# Fitting a minibinder to a spore germination protein

How can a small helical protein cover exposed hydrocarbon while accommodating the charged groups beside it? That is the problem posed by this site on the Ger(x)C family spore germination C-terminal domain-containing protein from Bacillaceae. Burying greasy side chains releases ordered water, but burying a charge without a partner is costly.

Target sequence: MVRWLDGETARAANFVTSEINRTPVVLPCGDKGNVTINAIGVKSKIKTEIHHEQPVIHTSLNVMGETVDTSCELDLSNPKLLKEFEKKMENKLKKQIKKTISIAQKEKADIFGFGDALSRTNPDYWRQHKKNWDNLFSDAQISMKVNVNVINSEMRMEPYEPN

Starting 82-residue binder: SAAAIRQRLMYAMVQAILDGSFTRKFMRILSARFKNATGKASKELFRELEELMQRPDSDFDEAFEAAIELYKAQKEEEAAAQ

Co-folded model of the target and the binder:
Amino acid sequence: MVRWLDGETARAANFVTSEINRTPVVLPCGDKGNVTINAIGVKSKIKTEIHHEQPVIHTSLNVMGETVDTSCELDLSNPKLLKEFEKKMENKLKKQIKKTISIAQKEKADIFGFGDALSRTNPDYWRQHKKNWDNLFSDAQISMKVNVNVINSEMRMEPYEPN
Amino acid sequence: SAAAIRQRLMYAMVQAILDGSFTRKFMRILSARFKNATGKASKELFRELEELMQRPDSDFDEAFEAAIELYKAQKEEEAAAQ
């Protein structure tokens, strides 16, 4: 069952493993090797504020990943190595998500519903400006923070590997 | 609700980006946002988006552009109905 998450309930559910939520990511290591990491949980949060009558939207993504396997001679319990893979995943996500939001802003099409989020947190501002929202959305400052945490699959008490 | 749809869209977009391929799940959630289109133009564009989702080789940019055009048509029709 796929659970769509918001607020505190979303935080508690982010670590529930689901086959629906598993997304394999293959990252290179060494000359010819790969590491496979499953994305197993995603939490998204939006904070909105008004600064000088302009909307400012802060978005954040927290992604939980799990190592699956590697063809490299790597110690997958090494936290420095996992941090490098986290950074690569973070950069890939940030780049593409920013591109998608920028296209929507250029087209003045709030397809992700940021206006709905603003209407809940700043209802007086929304009431005054909703007829002009597409223009305000196009000029809005939208930031994206992406954090990826990768855990070793051994933390899940994986079955003993047979000889 | 609109908040639930937004969360599901972000989730599915993360999956599409990390997988490196277009995902039908993202497009299904996005199309649900427009399922109740009432104007002639938005109904036609919604049908075209649904047809795009049936193709196994559809890419993200193609589908996202179609969804933007559907959004614009729907907003125009809402304004004209006032």

Every structure here, and every gain, loss or tie, is a computational estimate rather than a measurement.

At the start, binder helix 1 lies against target Val42, Leu61, Leu93, Ile97 and Phe112. Helix 2 reaches target Ile111, and helix 4 runs past target Thr100, Glu107 and Asp134. Each candidate mutates the running best, initially this design, and is compared with it. Mutations come in groups, so explanations are inferences. Residues belong to the binder unless marked as the target's.

## Arg8 to Gly, Lys72 to Leu, Lys75 to Phe

Q: Would these mutations hurt the binder's predicted grip?

A: Yes, greatly, and no reliable pose emerges. Leucine cannot keep the salt bridge from Lys72 to target Glu107, and glycine may destabilize helix 1, although Arg8 has no steady contact. Lys75 only grazes target Asp134. The starting design stays.

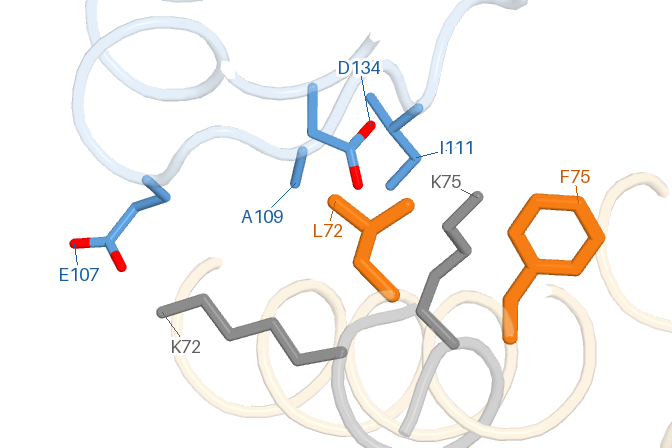
Lys72 to Leu and Lys75 to Phe, overlaid on the earlier pose near target Glu107 and Asp134, with old side chains gray, new ones orange and target residues blue. Dashes in these pictures mark polar contacts in a single prediction; the description keeps to bonds found in a majority of the models.

## Gln7 to Met, Arg8 to Gln, Gln15 to Glu, Phe60 to Trp

Q: If this variant were made, would it be expected to lose grip?

A: Yes, by a wide margin, with its placement uncertain. Gln7 rests on target Ser44 and Phe60 on target Thr100, where tryptophan may be too bulky. Glu15 adds charge where glutamine skims target Asn21 and Thr23. None is kept.

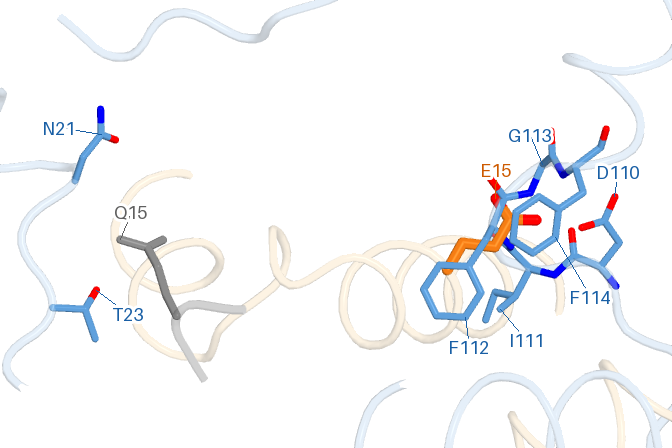
Gln15 to Glu, overlaid on the earlier pose near target Asn21 and Thr23.

## Gln15 to Leu, Lys25 to Leu, Ile68 to Tyr

Q: Do these substitutions tend to improve or spoil modelled binding?

A: They spoil it badly, leaving no convincing pose. Gln15 and Lys25 hardly reach the target, whereas Ile68 in helix 4 lies against target Glu107, where a tyrosine ring might not fit. The starting design remains.

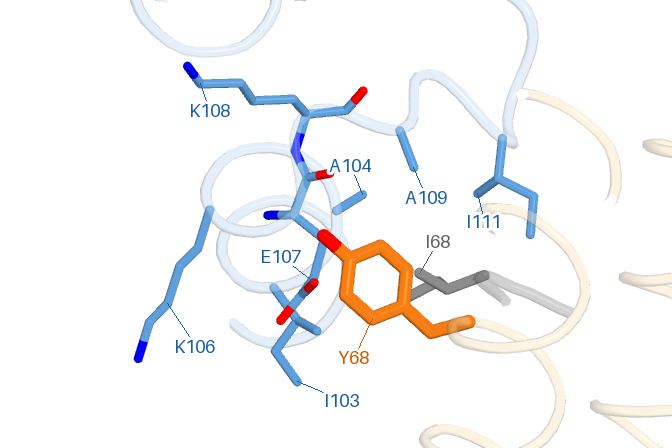
Ile68 to Tyr, overlaid on the earlier pose near target Glu107, Ala109 and Ile111.

## Tyr11 to Val, Gln15 to Tyr, Phe64 to Leu, Tyr71 to His

Q: Is this candidate predicted to be affinity-enhancing, affinity-reducing or neutral?

A: Strongly affinity-enhancing, and it becomes the running best. In helix 1, Val11 keeps the contact with target Val42, while Tyr15 packs against target Asn21, Thr23 and Val42, a surface that Gln15 scarcely used.

In helix 4, Leu64 keeps target Thr100 and Ile103 but releases Ile111 and Phe112. His71 preserves the hydrogen bond to target Asp134 and adds contact with Ile111. Ala67 and Ile68 also reach target Ile111, while Arg33 loses its hydrogen bond to the target's Asp110 backbone. Smaller side chains may let helix 4 settle closer, but no mutation can be credited alone.

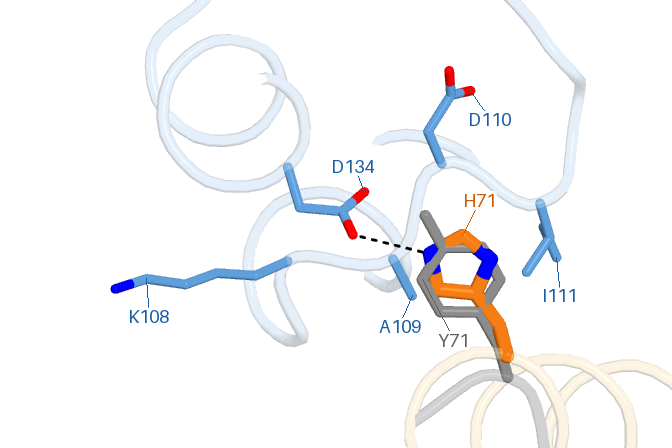
Tyr71 to His beside target Asp110, Ile111 and Asp134.

## Ala3 to Leu, Leu9 to Met, Leu64 to Phe, His71 to Met

Q: Would this set weaken the modelled hold on the target?

A: Yes, severely, and no dependable pose is found. Methionine cannot reproduce the hydrogen bond from His71 to target Asp134, and restoring Phe64 may crowd helix 4. Met9 also alters a contact with target Phe112. The set is dropped.

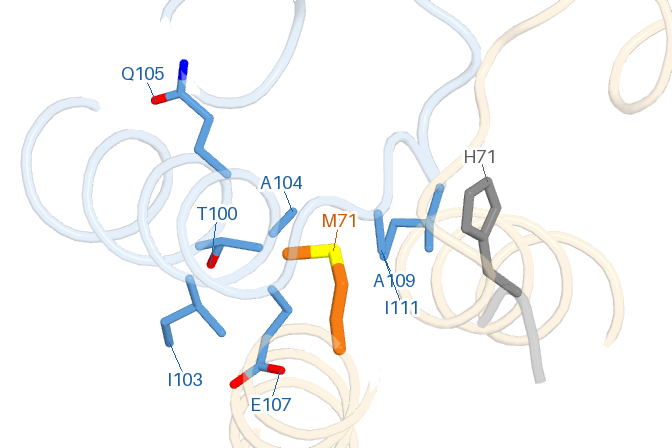
His71 to Met, overlaid on the earlier pose near target Ala109 and Ile111.

## Ala2 to Phe, Phe22 to Tyr, Lys72 to Ala

Q: Would the predicted grip loosen with these changes?

A: Yes, sharply, with no clear binding position. Ala72 gives up the salt bridge to target Glu107. Tyr22 adds a hydroxyl to a ring lying on target Ile20, Asn21 and Thr23, and Phe2 adds bulk near target Asp116. The running best stands.

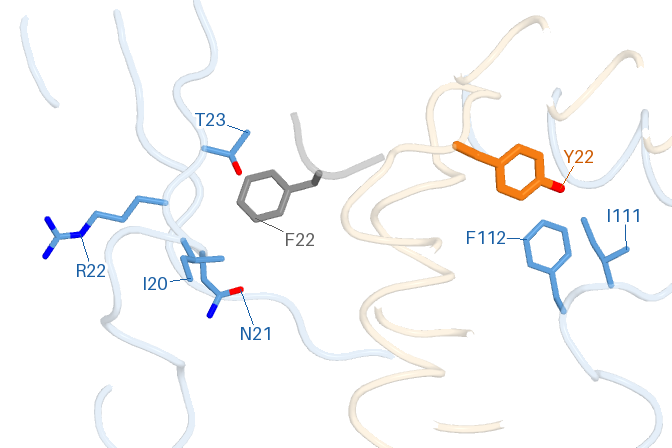
Phe22 to Tyr, overlaid on the earlier pose near target Ile20, Asn21 and Thr23.

## Val14 to Trp, Tyr15 to Phe, Phe22 to Leu

Q: Is this combination expected to help or harm binding?

A: It does great harm in the prediction, and the pose is uncertain. Val14 nestles among target Val42, Leu61 and Leu93, probably too tight a space for tryptophan. Position 15 also loses its hydroxyl and position 22 its ring, both near target Thr23. Nothing carries forward.

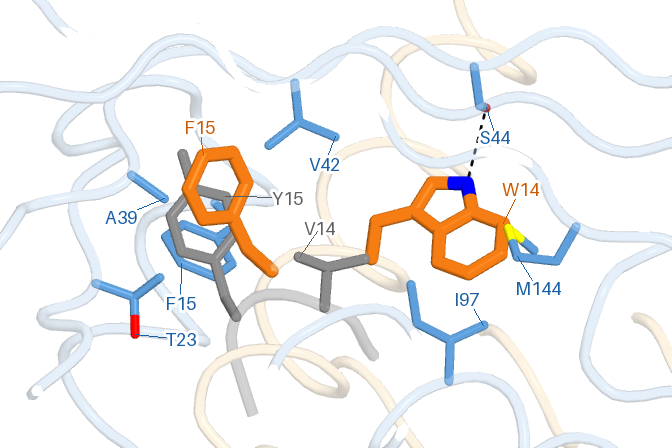
Tyr15 to Phe and Val14 to Trp near target Thr23, Val42 and Ile97.

## Val11 to Leu, Met13 to Val, Tyr15 to Ala

Q: Does computed affinity rise, fall or hold?

A: It falls steeply, with no trustworthy pose. Met13 stretches across target Ile97, Thr100 and Phe112, a span valine probably cannot cover. Ala15 removes the ring packing on target Val42, and Leu11 adds bulk beside that same residue. All are discarded.

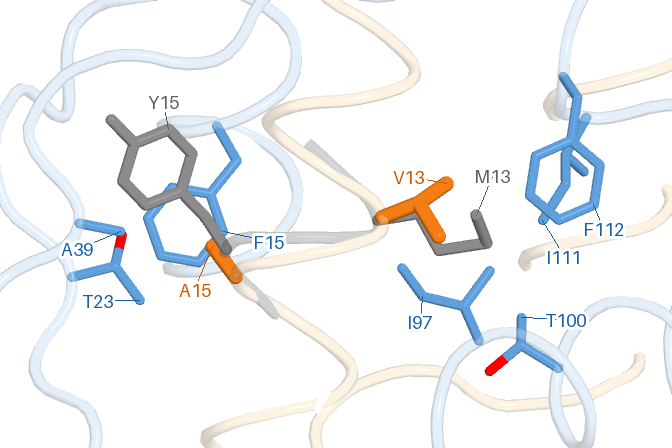
Tyr15 to Ala and Met13 to Val near target Thr23, Ile97 and Phe112.

## Leu9 to Ile, Asp57 to Glu, Ser58 to Leu

Q: Would these mutations hurt the modelled grip?

A: No, they improve it, giving a new running best. The contacts do not explain why. Ile9 only brushes target Ile111 and Phe112, whereas leucine packed on the latter, and loop positions 57 and 58 have no steady contact before or after. Val11 gains target Lys43, but Arg6 loses target Ile46, Met10 loses target Phe112, and His71 loses its hydrogen bond to target Asp134.

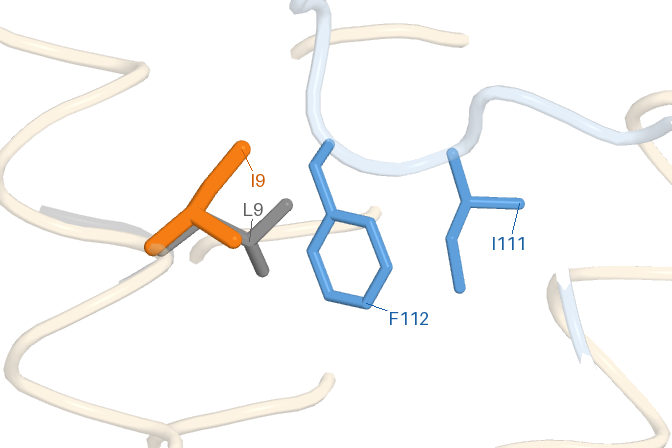
Leu9 to Ile beside target Ile111 and Phe112.

## Gln7 to Glu, Val11 to Ala, Met13 to Tyr, Phe22 to Ile

Q: If made, would this candidate be expected to lose its hold?

A: Yes, to a large degree, and its placement is unresolved. A rigid tyrosine may not fit where flexible Met13 meets target Ile97, Thr100 and Phe112. Ala11 offers less surface to target Val42 and Lys43, and Ile22 replaces a ring on target Asn21. The running best is unchanged.

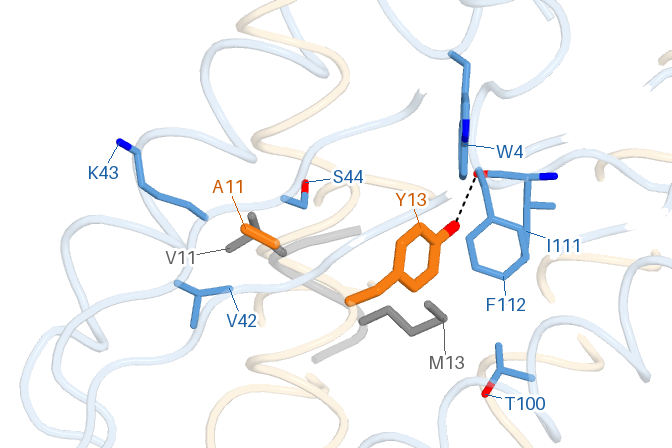
Met13 to Tyr and Val11 to Ala near target Val42, Thr100 and Phe112.

## Gln7 to Glu, Val14 to Gln, Leu18 to Lys, Phe22 to Leu

Q: Do these changes improve or spoil predicted binding?

A: They spoil it heavily, and no firm pose appears. Val14 and Leu18 together cover target Val25, Val42, Leu61 and Leu93. An amide and a charge there would probably shed water without finding polar partners. The candidate is set aside.

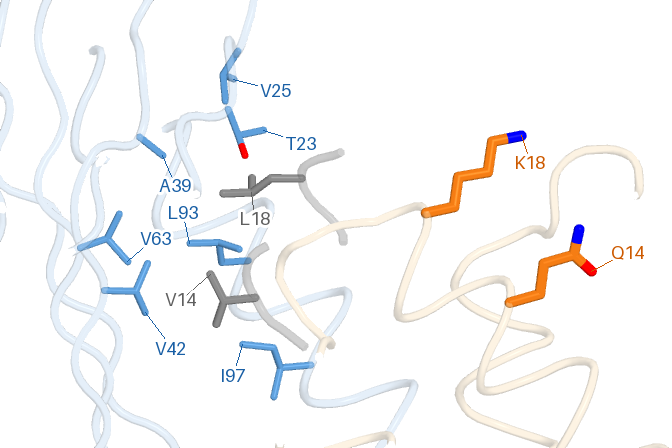
Leu18 to Lys and Val14 to Gln, overlaid on the earlier pose near target Val25, Val42 and Leu93.

## Ala2 to Asn, Tyr15 to Gln, Phe22 to Asn

Q: How does this variant classify for predicted affinity: enhancing, reducing or neutral?

A: Roughly neutral, so the running best stays. Asn2 gains a hydrogen bond to target Asp116. Gln15 touches target Ile20 but gives up tyrosine's packing and its hydrogen bond to the target's Gly41 backbone. Asn22 leaves target Asn21 and just grazes Thr23. Gains may offset losses, and neither ring appears indispensable.

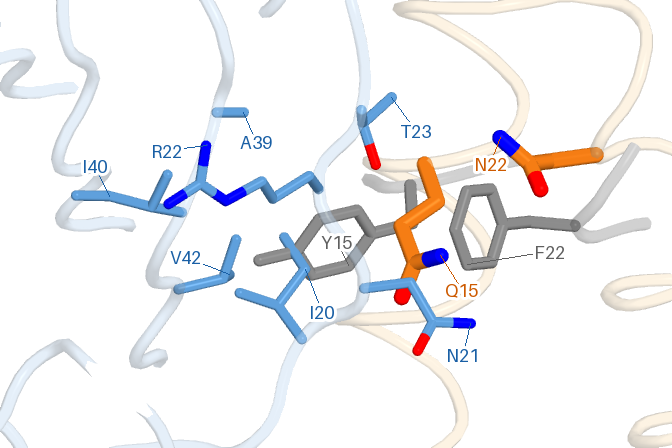
Tyr15 to Gln and Phe22 to Asn near target Ile20, Asn21 and Thr23.

## Gln7 to Met, Lys72 to Gln, Lys75 to Glu

Q: Would this trio damage the computed grip?

A: Yes, greatly, leaving the pose in doubt. Gln7 now hardly touches target Ser44, so helix 4 is the likelier cause. Gln72 cannot form the salt bridge to target Glu107, and Glu75 brings negative charge near target Asp134. None is retained.

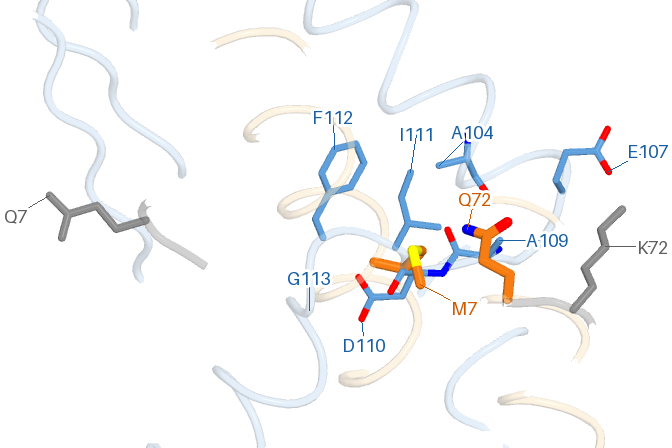
Gln7 to Met and Lys72 to Gln, overlaid on the earlier pose near target Glu107 and Phe112.

## Ile17 to Ala, Asp19 to Glu, Ala67 to Glu, Lys72 to Arg

Q: Would this variant's modelled grip slacken?

A: Yes, drastically, with no credible pose. Ala17 shortens a side chain resting on target Gln96 and Ile97, while Glu67 places a charge against target Ile111. Glu19 and Arg72 preserve their charges but change shape beside target Thr23 and Glu107 respectively, so they may also contribute. The running best holds.

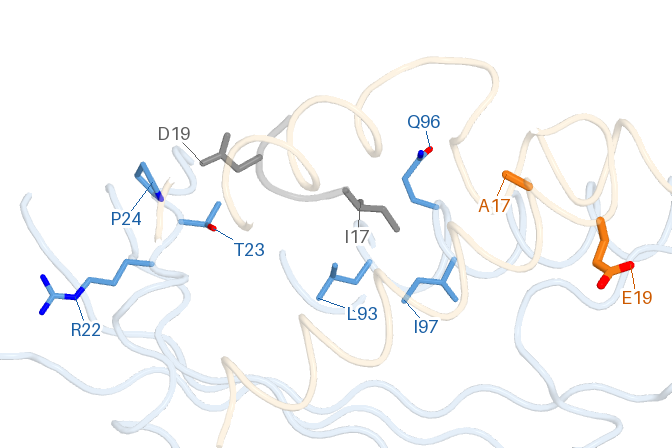
Asp19 to Glu and Ile17 to Ala, overlaid on the earlier pose near target Thr23, Gln96 and Ile97.

## Ile9 to Met, Tyr15 to Val, Leu64 to Asn

Q: Is binding predicted to benefit or suffer?

A: It suffers badly, and the binder finds no settled position. Asn64 puts a polar group where leucine meets target Thr100 and Ile103. Val15 cannot match tyrosine's reach to target Gly41, though the glutamine variant tolerated losing that bond. Met9 changes a light contact with target Phe112. These mutations are dropped.

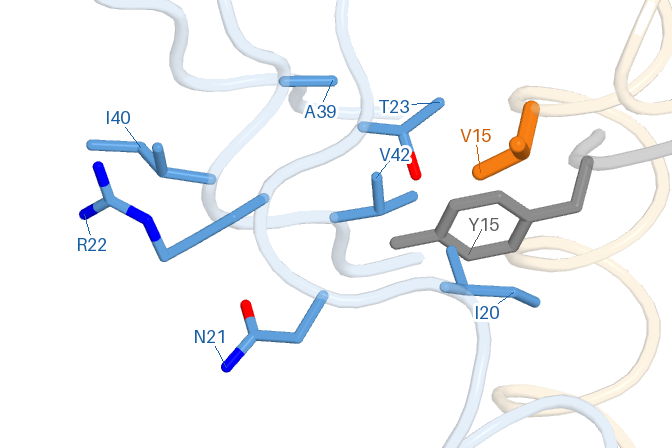
Tyr15 to Val near target Asn21, Thr23 and Val42.

## Ala2 to Val, Ile17 to Lys, Leu30 to Asn

Q: Is the expected effect on affinity positive, negative or neutral?

A: Strongly negative, without a reliable pose. Lys17 brings charge against target Ile97; like the earlier alanine, it removes a branched hydrophobic side chain. Leu30 only skims target Ile111, but asparagine there might unsettle helix 2. The running best remains.

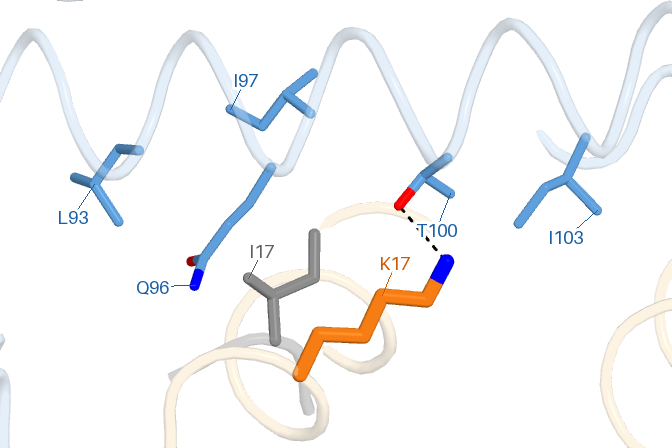
Ile17 to Lys beside target Leu93, Gln96 and Ile97.

## Ala3 to Leu, Phe22 to His, Phe60 to Ile

Q: Would these mutations hurt the predicted hold?

A: No, they strengthen it, and this becomes the running best. His22 in helix 2 trades packing on target Asn21 for a hydrogen bond to Thr23, plausibly suiting this polar edge. Leu3 and Ile60 have no steady contacts, although Phe60 touched target Thr100. Elsewhere Arg6, Ile9 and Met10 pack on target Ile46, Phe112 and Leu61 respectively, while Val11 loses target Lys43. The credit cannot be divided.

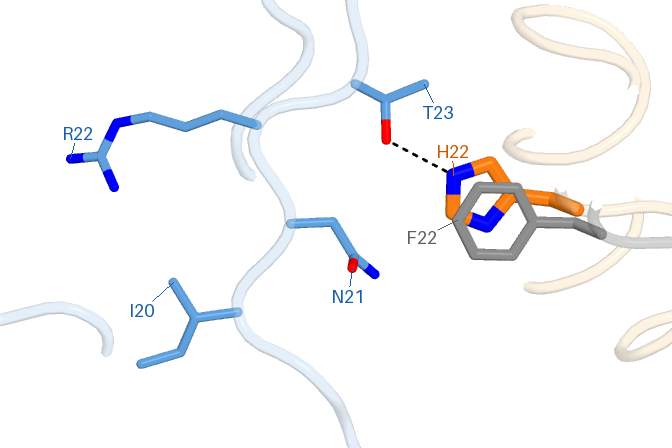
Phe22 to His beside target Asn21 and Thr23.

## Met13 to Ser, Leu18 to Ile, Asp61 to Thr

Q: Would this candidate lose grip in the model?

A: Yes, by a large amount, with no assured pose. Serine is probably too short and polar to replace Met13 against target Ile97 and Phe112. Ile18 shifts the branching beside target Val25 and Leu93, while Asp61 only grazes target Lys99. The candidate is not kept.

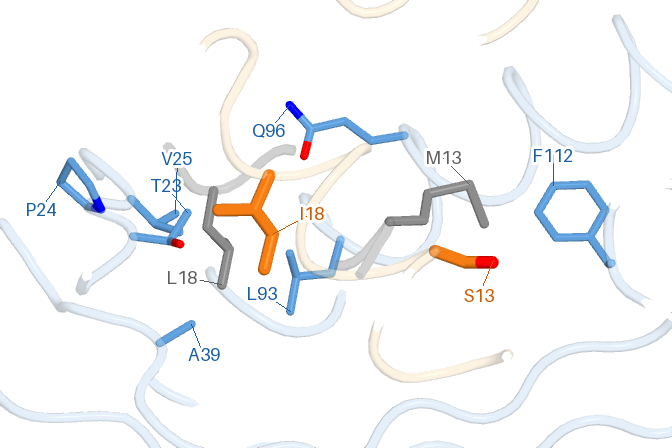
Leu18 to Ile and Met13 to Ser near target Val25, Leu93 and Phe112.

## What this target wants

The overall best carries Leu3, Ile9, Val11, Tyr15, His22, Glu57, Leu58, Ile60, Leu64 and His71. It is predicted to bind far better than the start, through a confidently modelled interface.

Final sequence: SALAIRQRIMVAMVYAILDGSHTRKFMRILSARFKNATGKASKELFRELEELMQRPELDIDEALEAAIELHKAQKEEEAAAQ

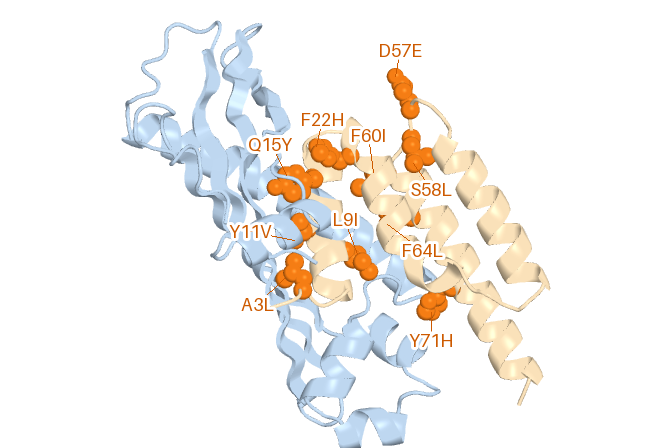
The final complex, with the target pale blue, the binder pale orange and side chains that differ from the start as orange spheres.

The predictions favor a medium-sized hydrophobic face on helix 1. Ile9, Met10, Val11, Met13, Val14, Ile17 and Leu18 cover target Val25, Val42, Leu61, Leu93, Ile97 and Phe112. Helix 4 adds compact packing, with Leu64 on target Thr100 and Ala67 and Ile68 on target Ile111.

Around this core they favor matched polar groups: Arg6 with target Asp116, His22 with target Thr23, Lys72 with target Glu107, and His71 with target Asp134, whose hydrogen bond is present again in the final model. Tyr15 packs well but appears replaceable.

They disfavor charges, large rings or much shorter side chains at positions 13, 14, 17 and 18, and replacement of Lys72, although each warning comes from mutations made in groups.